Engineer: The target is a UpxY family transcription antiterminator from Mucilaginibacter.

Target sequence: MELKWYAVYTRSRWEKKVVDHLNKANLENYCPLNKVLKDWSDRKKLVEEPLFRSYVFVRVSEKQMNAVRLVYGVVNFVYWLGKPAVISDKEIEIIKQFLVEYNNVKLEKAVIRIKDNIKIIKGPFKDMEGNVISLNKKKIKVLIPSLQYILTAEIEKDDVTVLERPNISNQ

Starting minibinder: SRRKVLRFQLKVLDKIEEKGITSFFDQQDIFMEYLEKLDDGGELDLEELKEMFNLYNELAEKYGGDPKAKKKFIRKMLQ

Here is the predicted structure of the unmutated complex.
Amino acid sequence: MELKWYAVYTRSRWEKKVVDHLNKANLENYCPLNKVLKDWSDRKKLVEEPLFRSYVFVRVSEKQMNAVRLVYGVVNFVYWLGKPAVISDKEIEIIKQFLVEYNNVKLEKAVIRIKDNIKIIKGPFKDMEGNVISLNKKKIKVLIPSLQYILTAEIEKDDVTVLERPNISNQ
Amino acid sequence: SRRKVLRFQLKVLDKIEEKGITSFFDQQDIFMEYLEKLDDGGELDLEELKEMFNLYNELAEKYGGDPKAKKKFIRKMLQ
């Protein structure tokens, strides 16, 4: 059976505990952690918190899905249109790379309208950086179509190597 | 408890109907937002969260995006 990334809803604030339990069960998983600058009494501190609150991703076969459901703190898989939501390996890697490179990431809902026959924002050609939808001097935005989210971060002055203009084309 | 889950599910369906939401994705967004708030507030234990999620999915499969049909079903279960 093929391994795929699925989204799992966990009990609120249990994301890290569920990750620990998934690891003990030898189930590959990923909880994206956002580094957020928080006010401390006399200074600011970077704190890691789940980017997608109450969500953990698991990379499992269909045969393993029941084992995931039995993990303490897991509520169920997230379903879209009657089927478990599948996230591509590429999308997971983009999230990982984005969170390594950027802090204080913001989520924005992508506009998806099935009623209007508008499903996702289309990326550029293959061989292009299709998931980057906006890049300027101060901000980068990356689309994650399977999650219907746009990840947004501010670019630090010292991160000049990411300021190249992407070639974005419609399909 | 089962009755608590049924009552919370009715409240979600009332909200969907009040907003005139017909899109499958928009209805699911409202449900997930409401579920997250109940979860965050400690209103549901883990088994009740599973029941909320499972009931929502079963009703969506049986009745699609018809909140009135779903509410009618739940009210029969509460009798």
């Amino acid at each position: 059976m093929e391994l795929k990334w699925y989204a799992v809803y966990t009990r609120s604030r249990w994301e890290k505990k569920v990750v620990d339990h998934l690891n003990k069960a030898n189930l590959e998983n990923y909880c994206p952690l956002n580094k957020v600058l928080k006010d401390w009494s006399d200074r600011k501190k970077l704190v890691e918190e789940p980017l997608f609150r109450s969500y953990v991703f698991v990379r499992v076969s269909e045969k393993q899905m029941n084992a995931v459901r039995l993990v303490y703190g897991v509520v169920n898989f997230v379903y879209w249109l009657g089927k478990p939501a599948v996230i591509s390996d590429k999308e997971i890697e983009i999230i990982k790379q984005f969170l390594v490179e950027y802090n204080n990431v913001k989520l924005e809902k992508a506009v998806i309208r099935i009623k209007d026959n508008i499903k996702i924002i289309k990326g550029p050609f293959k061989d292009m950086e299709g998931n980057v939808i906006s890049l300027n001097k101060k901000k980068i935005k990356v689309l994650i179509p399977s999650l219907q989210y746009i990840l947004t971060a501010e670019i630090e002055k010292d991160d000049v190597t990411v300021l190249e203009r992407p070639n974005i084309s419609n399909q | 408890s089962r009755r608590k889950v049924l009552r919370f599910q009715l409240k979600v369906l009332d909200k969907i109907e009040e907003k005139g939401i017909t899109s499958f994705f928009d209805q699911q967004d409202i449900f997930m937002e409401y579920l997250e708030k109940l979860d965050d507030g400690g209103e549901l234990d883990l088994e009740e969260l599973k029941e909320m999620f499972n009931l929502y999915n079963e009703l969506a499969e049986k009745y699609g995006g018809d909140p009135k049909a779903k509410k009618k079903f739940i009210r029969k279960m509460l009798q």

Analyst: All structures here, and all verdicts on whether binding rises, falls or holds, are computed rather than measured.

Engineer: What does E36D+L49E+F53H do to the starting binder?

Analyst: Binder E36, on helix 2, forms a salt bridge with target R53. On helix 3, L49 touches target V75, and F53 lies against target Y9, V75, N76 and F77. The variant is predicted to bind far more weakly, with no reliable placement on the target. Making a hydrophobic patch polar may be responsible, but no swap is isolated.

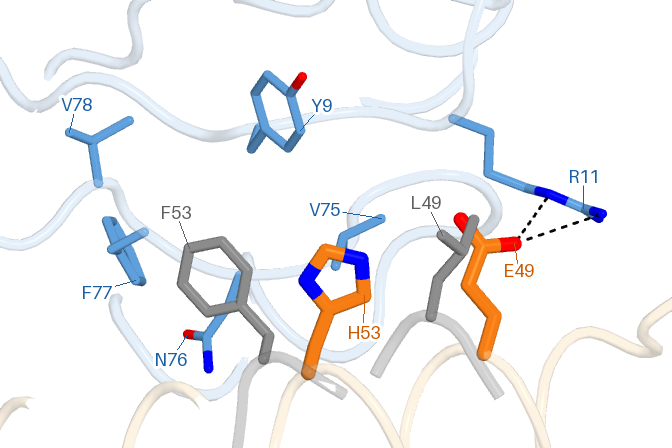
Binder swaps F53H and L49E near target Y9, V75 and F77, with old side chains gray, new ones orange and target residues blue. These views use one predicted model apiece and draw its polar contacts as dashes; the text goes by what most predictions agree on, which may be fewer bonds.

Engineer: With the start still our baseline, what about L46E?

Analyst: Binder L46, on helix 3, rests against target Y72 and G73. Predicted binding is far weaker, and no trustworthy complex emerges. A carboxylate probably substitutes poorly for leucine's nonpolar surface against this loop.

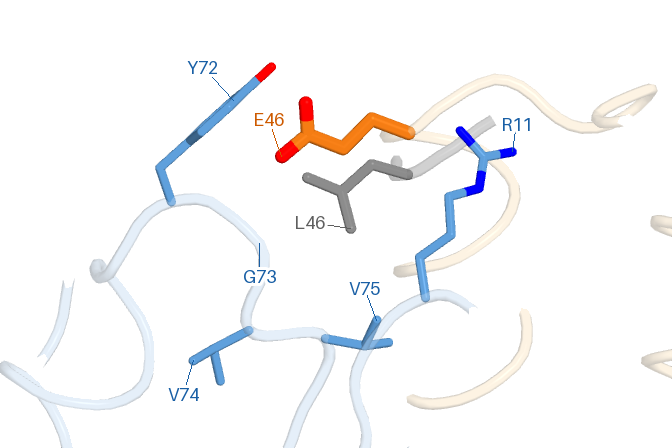
Binder L46E beside target R11, Y72 and G73.

Engineer: And E36Q+D40P+D45A?

Analyst: Binder E36 pairs with target R53, D40 bonds to target S12 and R13, and D45, in a loop, grazes target R11. This variant is predicted to bind more weakly. Q36 hydrogen-bonds to R53, but P40 hardly reaches either partner, and binder D39 loses its hold on S12. Proline may distort helix 2, though the other swaps could contribute.

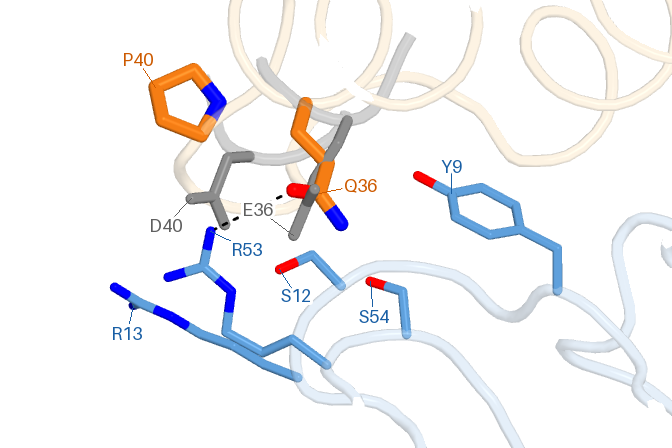
Binder E36Q and D40P near target S12, R13 and R53.

Engineer: How does D39V fare?

Analyst: Binder D39, on helix 2, hydrogen-bonds to target Y9 and the backbone of target S12. With valine, the design is predicted to bind far more weakly, and its placement is uncertain. The likely cause is that valine's side chain can make neither bond.

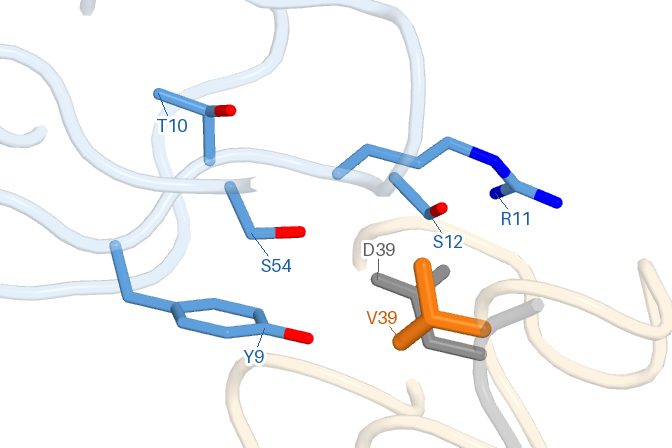
Binder D39V, laid onto the earlier design's pose, near target Y9 and S12.

Engineer: What about E36H?

Analyst: This replaces the glutamate paired with target R53. The variant is predicted to bind more tightly and becomes the baseline. Binder H36 lies against R53, so the salt bridge seems dispensable. A flat imidazole ring may suit arginine's flat guanidinium group.

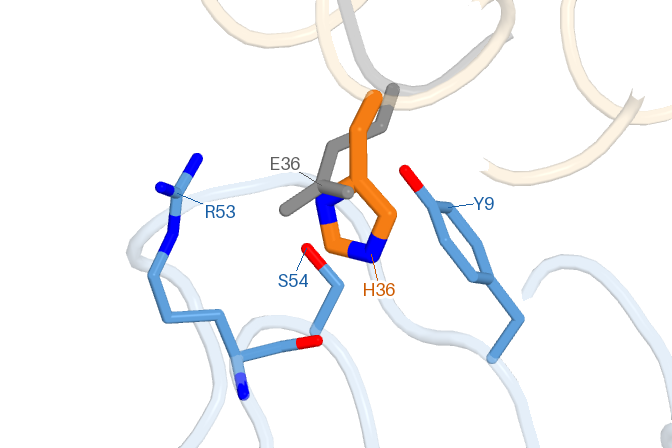
Binder E36H among target Y9, R53 and S54.

Engineer: What does D39Q do on that baseline?

Analyst: Binder D39 now has a salt bridge to target R11, besides its bonds to Y9 and S12. Binding is predicted to weaken. Q39 keeps both hydrogen bonds but loses the bridge, while binder L44 lets go of R11 and F25 of target L81. Negative charge probably helps beside this arginine-rich loop.

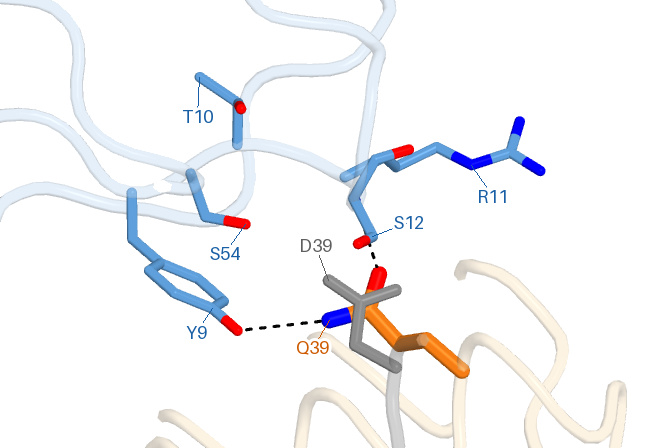
Binder D39Q near target Y9, R11 and S12.

Engineer: And K50M?

Analyst: Binder K50, on helix 3, leans on target V75. The variant is predicted to bind more weakly. Methionine still touches V75, while binder L46 trades target G73 for R11. These contacts don't clearly explain the loss.

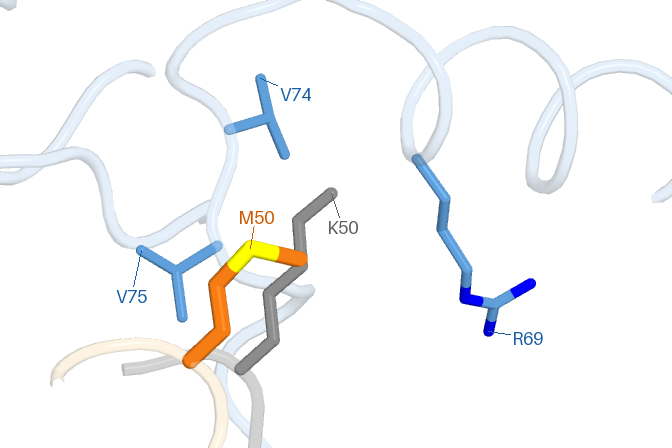
Binder K50M near target R69, V74 and V75.

Engineer: What happens with Q28E?

Analyst: Binder Q28, on helix 2, hydrogen-bonds to the backbone of target Y79. Weaker binding is predicted. E28 touches target W80 and the bond disappears, plausibly because glutamine's amide can donate a hydrogen bond and a carboxylate cannot.

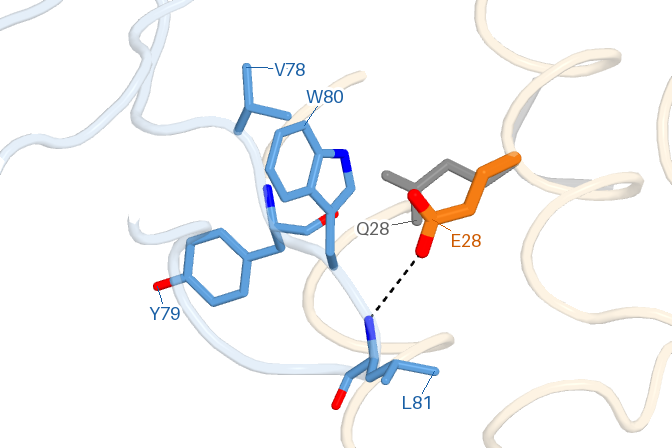
Binder Q28E beside target Y79 and W80.

Engineer: How about D26N+D40E+K50M?

Analyst: Binder D26 has no lasting target contact, D40 bonds to target S12 and R53, and K50 touches target V75. The combination is predicted to bind far more weakly. The binder shifts position, with N26 still free, M50 still on V75, and E40 only brushing target R13. K50M is already unfavorable alone, and losing D40's bonds may add to that.

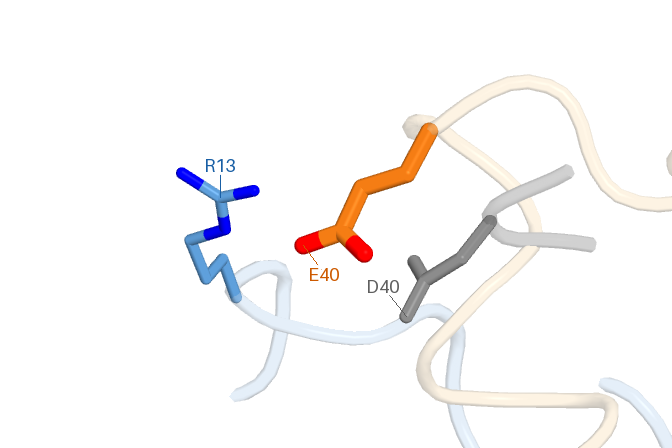
Binder D40E near target R13, with the old binder laid onto the new pose.

Engineer: What does N57V change?

Analyst: Binder N57, on helix 3, sits against target Y79. Predicted binding is about the same, and the baseline keeps N57. Valine preserves the contact, suggesting it needs no amide. Elsewhere, some packing is gained and some lost.

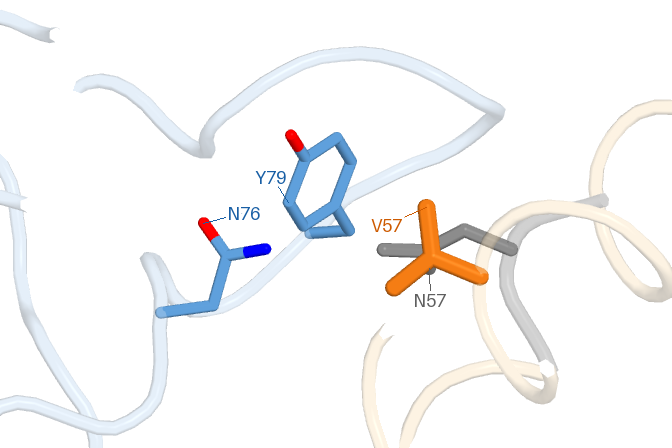
Binder N57V near target N76 and Y79.

Engineer: And Y34E?

Analyst: Binder Y34 is on helix 2, without any persistent target contact. The variant is predicted to bind more tightly, so Y34E joins E36H in the baseline. E34 doesn't engage the target either, and the contacts leave the gain unexplained. Added negative charge might complement the site's arginines from a distance.

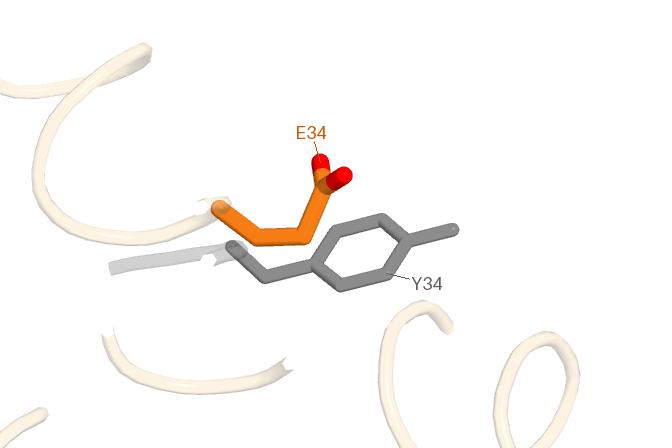
Binder Y34E, with no target residue close enough to draw.

Engineer: What about F24W+F25S+Q28M?

Analyst: On helix 2, binder F24 covers target W80 and L81, F25 touches W80, and Q28 bonds to the target's Y79 backbone. This design is predicted to bind far more weakly. W24 also reaches target G82, S25 trades W80 for a hydrogen bond to target Q148, and M28 only skims target V78 and Y79. Lost aromatic packing and the missing backbone bond are plausible causes, but their shares can't be separated.

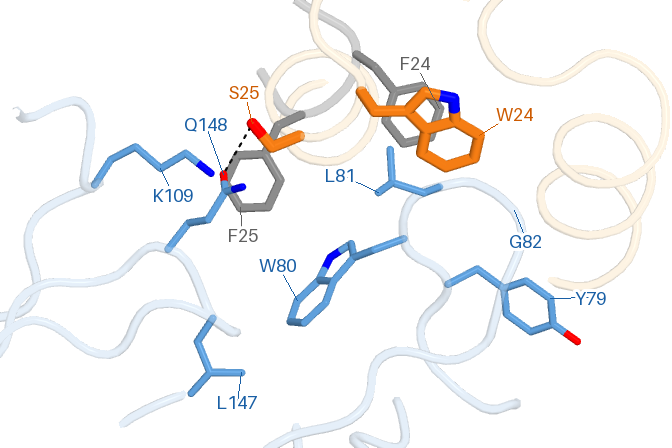
Binder F24W and F25S near target W80, L81 and Q148.

Engineer: How does L44I+N54D+K72E compare?

Analyst: Binder L44, in a loop, bonds through its backbone to target R11. N54, on helix 3, hydrogen-bonds to target N76, and K72, on helix 4, has no regular target partner. Predicted binding is essentially unchanged, and the baseline stays. Both bonds survive, probably because one uses only backbone and aspartate can still accept the other.

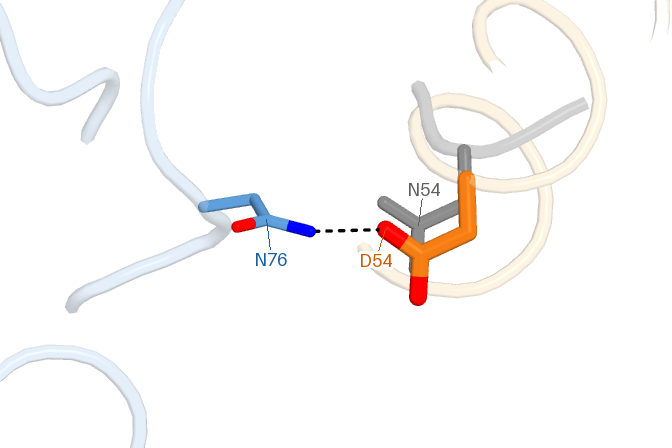
Binder N54D beside target N76.

Engineer: What does L46E do on the present baseline?

Analyst: Here binder L46 touches target Y72. The variant is again predicted to bind far more weakly. E46 forms a salt bridge with target R11 and bonds to the target's G73 backbone, but no longer lies on Y72. Those bonds apparently don't repay the lost packing and the cost of stripping water from a charge.

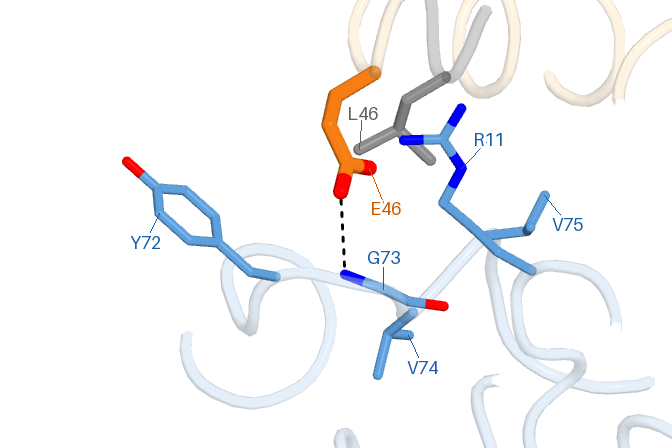
Binder L46E among target R11, Y72 and G73.

Engineer: And D39E+E51A+I74A?

Analyst: Binder D39 pairs with target R11 and bonds to the target's S12 backbone. E51, on helix 3, and I74, on helix 4, have no stable target contacts. Tighter binding is predicted, making this the baseline. E39 keeps the S12 bond without the R11 bridge, and neither alanine engages the target. Binder H36 gains a hydrogen bond to target Y9, and D40 trades its hydrogen bonds to target S12 and R13 for a salt bridge with R53. That rearranged polar network may help, though no single swap can take the credit.

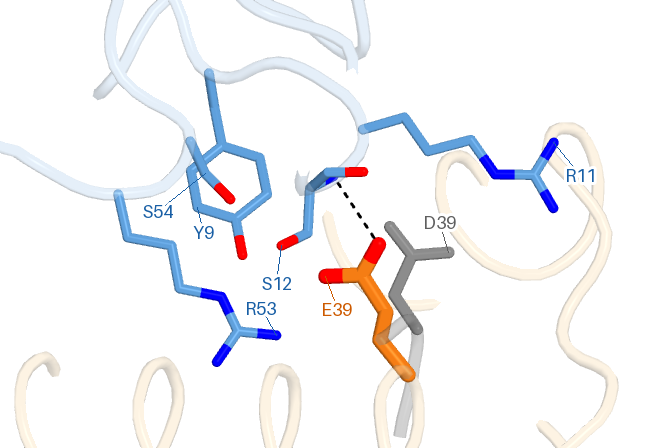
Binder D39E near target Y9, R11, S12 and R53.

Engineer: Which design is best overall?

Analyst: The one carrying Y34E+E36H+D39E+E51A+I74A. It is predicted to bind far more tightly than the start, with a confidently modelled interface.

Final sequence: SRRKVLRFQLKVLDKIEEKGITSFFDQQDIFMEELHKLEDGGELDLEELKAMFNLYNELAEKYGGDPKAKKKFARKMLQ

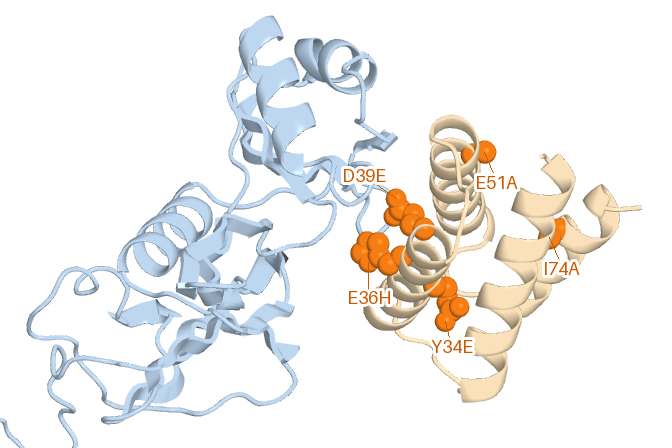
The whole final complex, with the target pale blue, the binder pale orange and side chains that differ from the start as orange spheres.

Engineer: So what does this target want from a binder?

Analyst: The predictions favor a nonpolar face on helices 2 and 3, edged with polar contacts. Binder M32, L35 and F53 gather on target Y9, while L49, K50 and F53 cover target V75. Binder L46 meets target Y72, and F24 and F25 flank target W80. Evidence for leucine at 46 is direct, whereas F24, F25, L49 and F53 change only in combinations.

Among the binder's polar positions, they favor glutamine at 28 for the target's Y79 backbone, histidine at 36 against target R53, and acidic residues at 39 and 40 near target S12, R13 and R53. Binder D29 pairs with target K109, and N54 with target N76. Off the interface, glutamate is preferred to tyrosine at binder position 34. Valine at 57 seems tolerated, as does aspartate at 54 in combination.

They disfavor glutamate at binder positions 28 and 46, valine or glutamine at 39, and methionine at 50. Less certainly, they also discourage polar replacements at 25, 49 and 53, and proline or glutamate at 40.